Substitutions in a minibinder for an RNase A-like protein

The target is an RNase A-like domain-containing protein from Bacillaceae.

Target sequence: MNEVKDASLNRIKKVEGGVVEKGAKGIDAADPDLIRKIDVDFLDRMEAAGGHTLDRHVSKTNEELIKRSIQEDVEAATTFTNKQIAIKAIQENLRKNADDIAKWLNESDAGRKIFDVSHNHPIGKGVLRDKKYVVYNLTNSRRAVKNGCHR

Starting binder sequence: SEEEEELEFIILLMMMRMGNTEGLKTIKAYLQQQAEEQAEKDPERAARYRRLLAKVERRLAEEAAENQ

This is the structural model for those sequences.
């Protein structure tokens, strides 16, 4: 009902300000090449602005991981080695999944989605409750998120 | 700077879609602060923050209703 009127206004605003056209809403049409450009310095700034939520998920001791497994009733509890490694693992995940992330962001009714990456290096460690809390090297960023890093 | 703005909003959109209630509250506070800081310097950017803020607030309200 208002769309014919809005289309006319958008054309006028486009001529006067160059603000409102489909291309101008680039945030609504995620570009995988932009996602690939996200670097560790940018992610570090976002983490600082977001209140340092990664601090709960980095540099935890084996005892802290065992306590978390018991308190949260989870089979595996994990930690990133440190914040620098965590941010780089996230950056690697974004780069390797950029096309799928862009598709996910552009879908109008997409819910939560899990993006996993196997890294060619350790990114942290975990303990396994059903194996008497044996310590293992963590190399998959999806597993880090699912098993304790973002719970 | 224009590219950095787009990157920021892409990440904020991802965080909003993936976030739990605590994450959404963190994003809300960030968006409120940024909208205020940009209001006079860059009103168009402040409006972008406010539009995303409205989406975050709607999502938080929906989650509060679902948890009742």
């Amino acid at each position: 009902m208002n769309e014919v009127k809005d289309a006319s206004l958008n054309r006028i605003k486009k001529v006067e300000g160059g603000v409102v056209e489909k291309g101008a809403k680039g945030i609504d049409a995620a570009d995988p090449d932009l996602i690939r450009k996200i670097d560790v310095d940018f992610l570090d700034r976002m983490e600082a602005a977001g209140g340092h939520t990664l601090d709960r998920h980095v540099s935890k001791t084996n005892e802290e991981l065992i306590k978390r497994s018991i308190q949260e009733d989870v089979e595996a509890a994990t930690t990133f080695t440190n914040k620098q490694i965590a941010i780089k693992a996230i950056q690697e995940n974004l780069r390797k999944n950029a096309d799928d992330i862009a598709k996910w962001l552009n879908e109008s009714d997409a819910g939560r989605k899990i993006f996993d990456v196997s890294h060619n290096h350790p990114i942290g460690k975990g303990v396994l409750r059903d194996k008497k809390y044996v310590v293992y090297n963590l190399t998959n960023s999806r597993r880090a998120v699912k098993n304790g890093c973002h719970r | 700077s224009e590219e950095e703005e787009e990157l920021e909003f892409i990440i904020l959109l991802m965080m909003m879609r993936m976030g739990n209630t605590e994450g959404l509250k963190t994003i809300k506070a960030y968006l409120q602060q940024q909208a205020e800081e940009q209001a006079e310097k860059d009103p168009e950017r402040a409006a972008r923050y406010r539009r995303l803020l409205a989406k975050v607030e709607r999502r938080l309200a929906e989650e509060a209703a679902e948890n009742q």

All structures here are computed models, so every effect on binding is a prediction, not a measurement.

1. E6M and M14A both lie in helix 1 of the starting binder, which has no reliable pose from which to read contacts. Keep or toss, binding-wise? Prediction: Toss; modelled binding worsens. The variant also lacks a dependable pose, so contacts cannot explain the decline. The starting design remains the baseline.

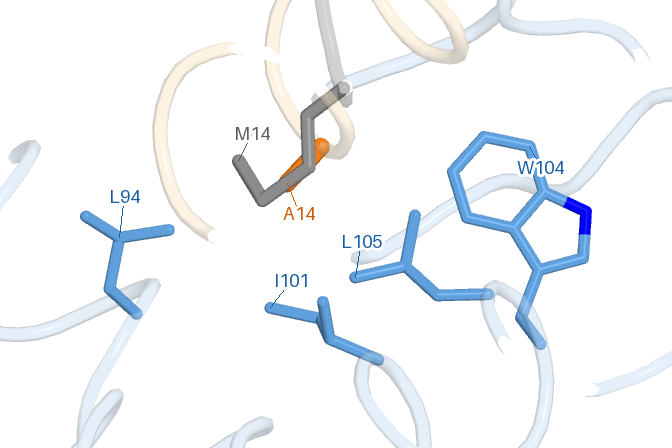
M14A near target Leu94, Ile101, Trp104 and Leu105, with the old side chain in gray, the new one in orange and target residues in blue. Only one of the repeated predictions is pictured each time, with dashes for its possible hydrogen bonds; the description keeps to bonds found in a majority of the models.

2. M18Q replaces a helix 1 methionine whose contacts are likewise unknown. Is it expected to increase affinity for the target? Prediction: Yes, an increase is expected, and this becomes the baseline. The binder now settles into a defined pose. Its Gln18 rests against target Trp104 and hydrogen-bonds to the backbone of target Lys113, while its own backbone bonds to target Arg112. Glutamine has about the reach of methionine but ends in an amide, which probably helps fix the helix against this loop.

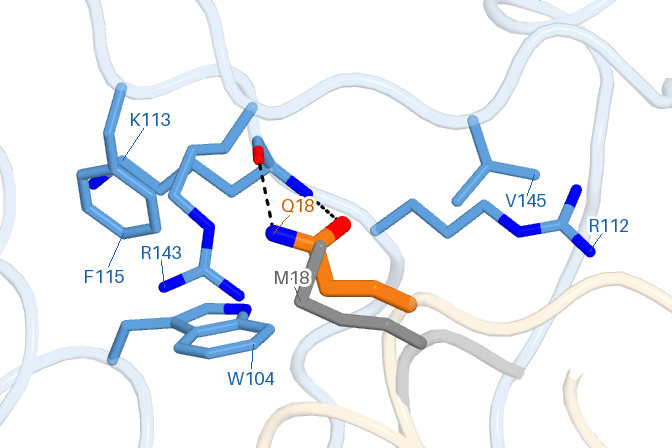
M18Q with target Trp104, Arg112, Lys113 and Phe115.

3. L7I and R17W both alter helix 1. Binder Leu7 contacts target Leu34, Ile38 and Phe42. Binder Arg17 lies against target Trp104 and Leu105 and hydrogen-bonds to their backbones and that of Glu107. Does the pair weaken the interaction? Prediction: Yes, the modelled interaction weakens sharply, and the baseline stays. No reliable pose remains. Tryptophan cannot reproduce arginine's array of hydrogen-bond donors, a plausible cause, though this variant cannot separate the two substitutions.

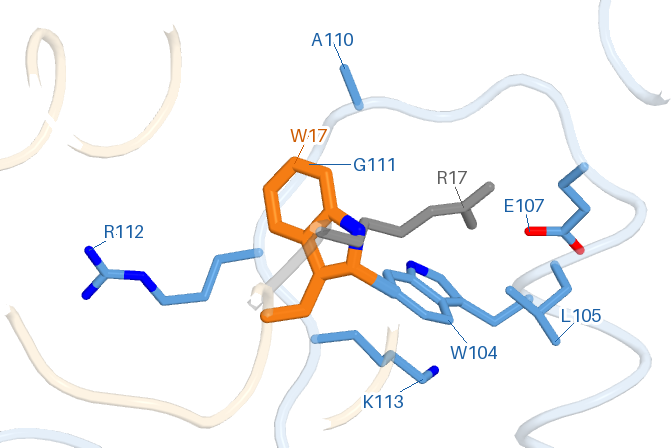
R17W with target Trp104, Leu105 and Glu107.

4. F9M and M14I are in helix 1, where binder Phe9 has no consistent target contact and Met14 sits against target Leu94, Ile101, Trp104 and Leu105. Is the pair expected to be affinity-enhancing or affinity-reducing? Prediction: Expected to be enhancing, and both are carried forward. Binder Ile14 keeps all those partners except Leu94, and Met9 grazes target Lys22 and Ile27. The pose moves, bringing binder Glu6 against target Leu34 and binder Glu22 into a hydrogen bond with target His57, while a few other contacts lapse. A compact, branched side chain may suit the hydrophobic patch, but either substitution could be responsible.

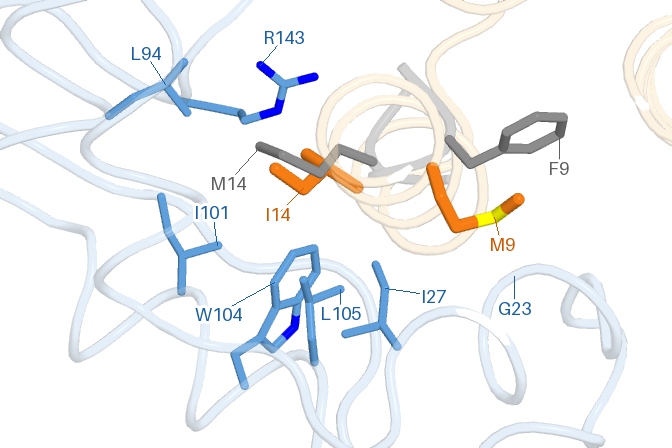
M14I and F9M with target Ile27, Ile101, Trp104 and Leu105.

5. E6V and Q18Y change two helix 1 contacts. Binder Glu6 touches target Ile27 and Leu34, while Gln18 touches target Trp104, Arg112 and Arg143 and bonds to the Lys113 backbone. Keep or toss, binding-wise? Prediction: Toss; modelled binding becomes much worse, and the baseline stands. The variant cannot be placed with confidence. Trading the amide for a bulky ring may disrupt the attachment to the loop, and valine's low helix propensity could add to the cost.

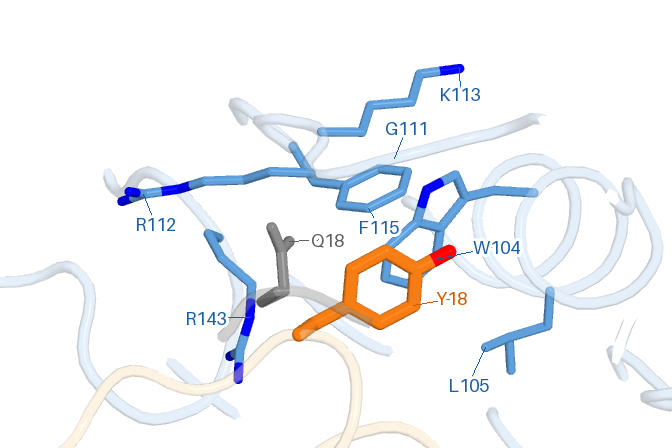
Q18Y laid onto the earlier design's pose, with target Trp104, Arg112, Lys113 and Arg143.

6. E3D shortens binder Glu3, which lies against target Lys37 and forms a salt bridge with it. K55M replaces a helix 3 lysine that only brushes target Glu21. Is the pair expected to increase affinity? Prediction: No; a decrease is expected, so neither is kept. In an altered pose, binder Asp3 retains the salt bridge but loses the packing, and Met55 has no lasting contact. Glutamate's extra carbon may matter, as may the charge removed from position 55.

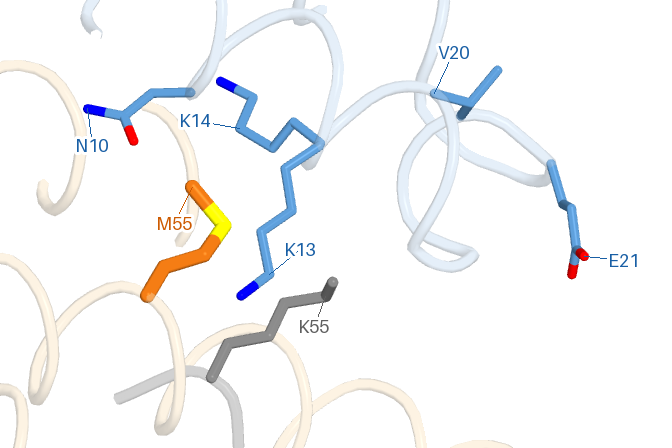
K55M with target Lys13, Lys14, Val20 and Glu21.

7. I11Y replaces a helix 1 residue that contacts target Ile38, Phe42 and Met46. T26H replaces a helix 2 residue that touches target Gly50 and hydrogen-bonds to target Thr53. Does the pair weaken the interaction? Prediction: No, the modelled interaction tightens, giving a new baseline. Binder Tyr11 keeps the three partners and adds target Leu43, while His26 rests on target Thr53 without the hydrogen bond. The binder repositions, losing among other contacts the salt bridge from its Glu4 to target Arg45. Fuller coverage of the hydrophobic surface by the tyrosine ring may outweigh these losses, although His26 could also contribute.

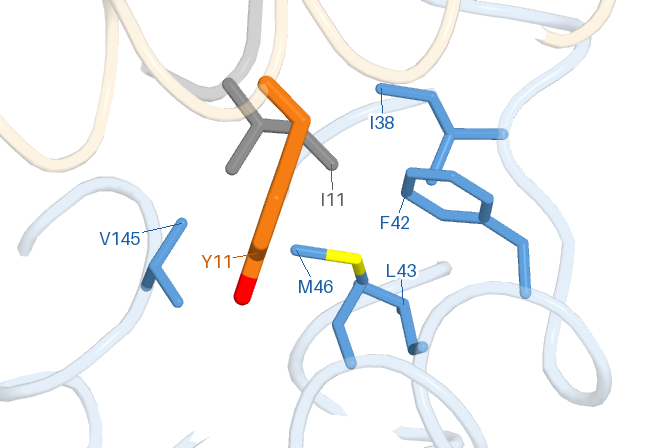
I11Y with target Ile38, Phe42, Leu43 and Met46.

8. L52F and E62I are in helix 3, and neither original residue consistently touches the target. Is the pair expected to be affinity-enhancing or affinity-reducing? Prediction: Expected to be reducing, so the baseline is unchanged. The new residues make no regular contact either. The pose adjusts, and binder His26 even gains packing on target Gly50 and a hydrogen bond to Thr53, so the contacts do not account for the result.

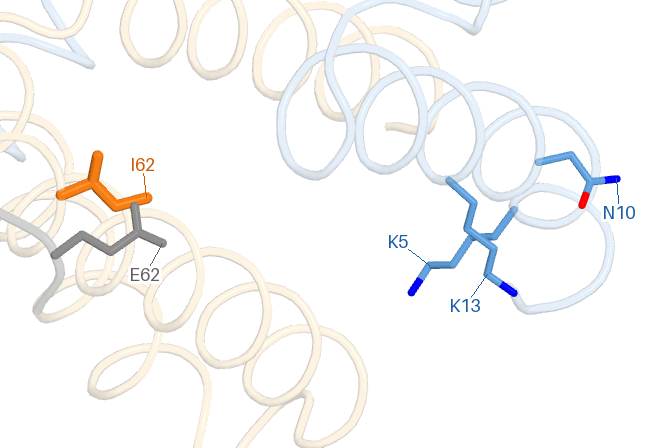
E62I with target Lys5, Asn10 and Lys13.

9. I10E changes a helix 1 isoleucine nestled among target Ala30, Leu34, Ile35 and Leu105. L52Q changes a helix 3 leucine with no regular target contact. Keep or toss, binding-wise? Prediction: Toss; modelled binding falls steeply, and the baseline holds. The pose is no longer reliable. Burying a carboxylate among nonpolar side chains is costly and is the likeliest explanation, though losing Leu52 might also unsettle the binder's fold.

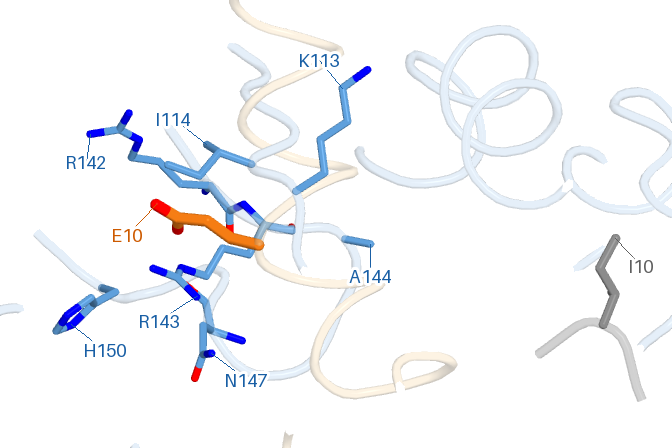
I10E laid onto the earlier design's pose, with target Lys113, Ile114, Arg142 and Arg143.

10. E3W replaces the binder glutamate that packs and pairs with target Lys37, and K55Y replaces a lysine making a glancing contact with target Glu16. Is the pair expected to increase affinity? Prediction: No; a large decrease is expected, and both are dropped. No dependable pose is found. Tryptophan cannot form the salt bridge, which may be part of the cost, but as in variant 6, positions 3 and 55 change together.

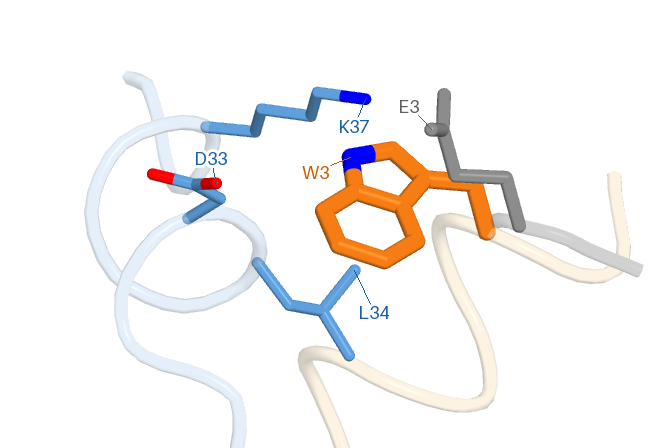
E3W laid onto the earlier design's pose, with target Asp33, Leu34 and Lys37.

11. Q18F replaces the binder glutamine that touches target Trp104 and bonds to the Lys113 backbone. K55L replaces the lysine that skims target Glu16. Does the pair weaken the interaction? Prediction: Yes, the modelled interaction weakens greatly, so the baseline remains. In a shifted pose, binder Phe18 contacts target Trp104, Phe115 and Val145, and Leu55 meets target Val20, but the hydrogen bond is gone. Together with variants 2 and 5, this suggests that nonpolar packing cannot replace the amide at position 18, although the loss of Lys55 may share the blame.

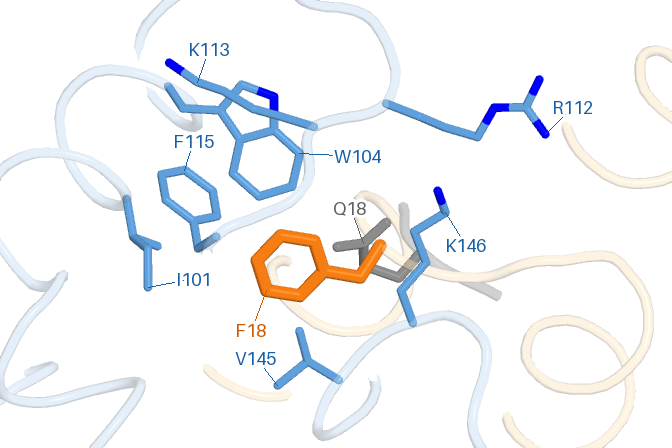
Q18F with target Trp104, Lys113, Phe115 and Val145.

12. L7I now appears alone, at a binder leucine contacting target Leu34, Lys37 and Phe42. Is it expected to be affinity-enhancing or affinity-reducing? Prediction: Expected to be enhancing, and it joins the baseline. Binder Ile7 keeps those partners and adds target Ile38. As the pose adjusts, binder Glu3 gains target Leu34 and binder Ile10 loses target Ala30. Isoleucine's branching probably fits this helical face better. The result also points to R17W as the problem in variant 3, though the baseline has changed since then.

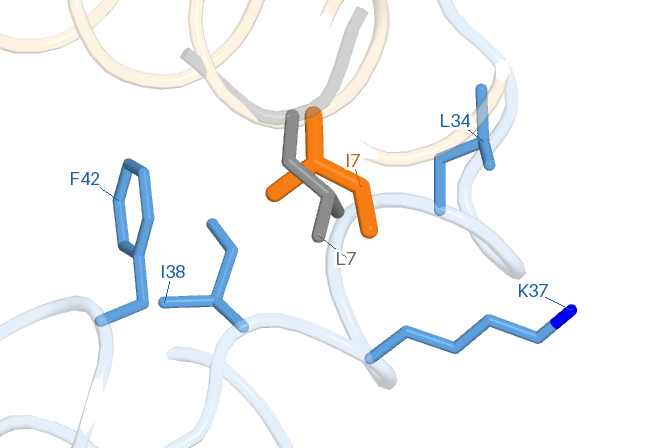
L7I with target Leu34, Lys37, Ile38 and Phe42.

13. M16I changes a helix 1 residue with no persistent target contact, and G23E changes a helix 2 glycine that barely reaches target Asn147. Keep or toss, binding-wise? Prediction: Keep; modelled binding improves, and this is the new baseline. Binder Glu23 packs against and hydrogen-bonds to target Thr53, while Ile16 still makes no regular contact. In the shifted pose, binder Leu12 and Leu13 reach target Met46 and Leu105, and binder Tyr11 loses target Ile38. Binder His26 leaves target Thr53 and trades a hydrogen bond to Gly50 for packing there. Glu23 plausibly helps through its new bond and by favoring a helix more than glycine does, but its effect is not isolated.

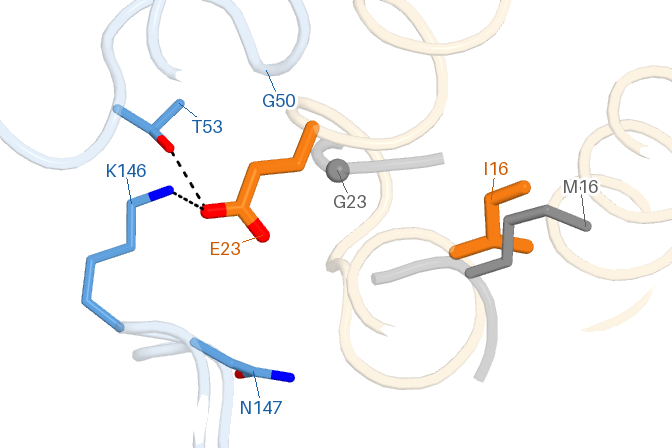
G23E and M16I with target Gly50, Thr53, Lys146 and Asn147.

14. R51K alters a helix 3 arginine that has no sustained contact with the target. Is it expected to increase affinity? Prediction: No; essentially no change is expected, and the baseline is retained. Binder Lys51 also stays clear of the target. Exchanging one positive side chain for another away from the interface probably changes little.

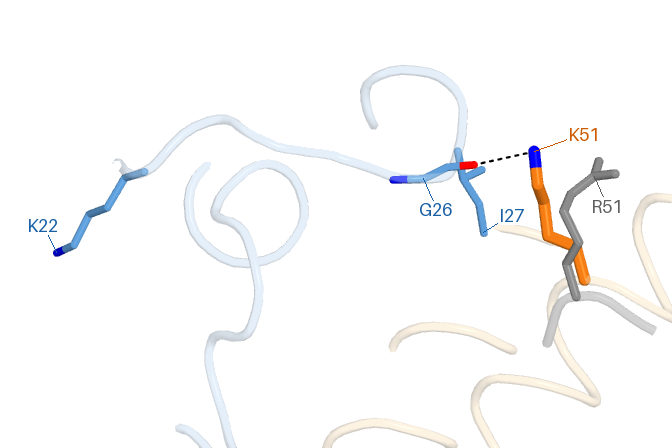
R51K with target Lys22, Gly26 and Ile27.

15. Y11W enlarges binder Tyr11, which contacts target Phe42, Leu43, Met46, Leu94 and Val145. R17Y replaces binder Arg17, which lies against target Trp104, Leu105 and Ala110 and bonds to the backbones of the first two. Does the pair weaken the interaction? Prediction: Yes, the modelled interaction weakens, and neither is adopted. The pose moves, and binder Trp11 loses target Val145. Binder Tyr17 keeps the packing but neither hydrogen bond. This fits the idea that position 17 needs arginine's donors, though tryptophan may also fit less well at position 11.

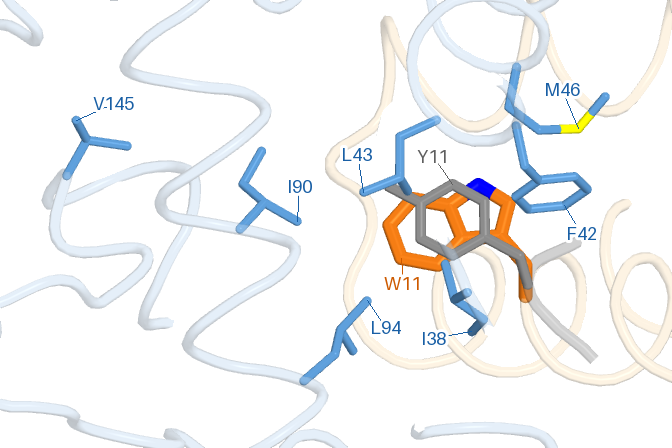
Y11W with target Phe42, Leu43, Met46, Leu94 and Val145.

16. L13Y replaces a helix 1 leucine that touches target Leu105. Is it expected to be affinity-enhancing or affinity-reducing? Prediction: Expected to be neither, so the baseline keeps leucine. Binder Tyr13 adds target Gly26 and Ile27, but binder Ile14 loses target Trp104. Binder Arg17 moves its hydrogen bonds from the backbones of target Trp104 and Leu105 to those of Ser108 and Ala110. The gains and losses appear to cancel.

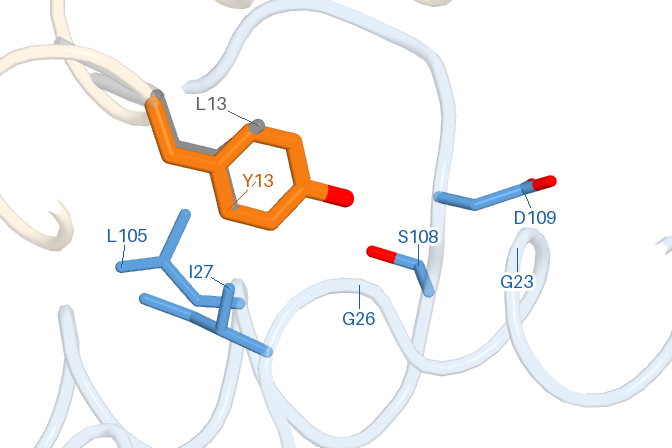
L13Y with target Gly26, Ile27, Leu105 and Ser108.

17. R59K changes a helix 3 arginine lying close to the similarly charged target Arg112. Keep or toss, binding-wise? Prediction: Either. Modelled binding is about the same, and the baseline stays. The pose shifts, and binder Lys59 makes no consistent target contact. Separating the two charges brings no evident benefit, so their repulsion was probably minor.

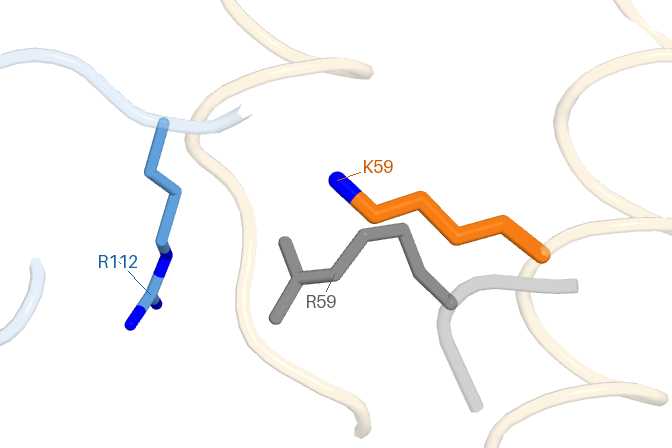
R59K with target Arg112.

The best design overall is variant 13, which carries L7I, F9M, I11Y, M14I, M16I, M18Q, G23E and T26H. It is predicted to bind far better than the starting design, with a confidently modelled interface.

Final binder sequence: SEEEEEIEMIYLLIMIRQGNTEELKHIKAYLQQQAEEQAEKDPERAARYRRLLAKVERRLAEEAAENQ

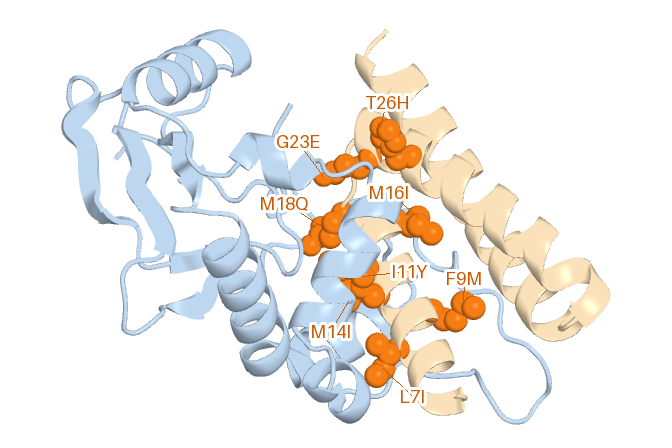
The final complex, with the target in pale blue, the binder in pale orange and side chains that differ from the start as orange spheres.

The predictions favor a binder whose first helix presents a hydrophobic face to the target. That means isoleucines at binder positions 7 and 10 against target Leu34 and its neighbors, tyrosine at 11 against target Phe42, Leu43, Met46, Leu94 and Val145, and isoleucine at 14 against target Ile101, Trp104 and Leu105.

Around this face, they favor long polar side chains. Binder Glu3 pairs with target Lys37, binder Arg17 bonds to the backbone of target Trp104 and Leu105, and binder Gln18 bonds to the backbone of target Lys113. Helix 2 extends the interface, with binder Glu23 bonding to target Thr53, binder Glu22 pairing with target Arg56, and binder His26 resting on target Gly50 and Gly51.

The models argue against a charge at binder position 10, aromatic rings at 17 or 18, and shortening or removing the acid at 3, although each was tested only alongside another substitution. Helix 3 offers no predicted gain: arginine-to-lysine swaps there are neutral, and every variant that places a new hydrophobic side chain on it fares worse.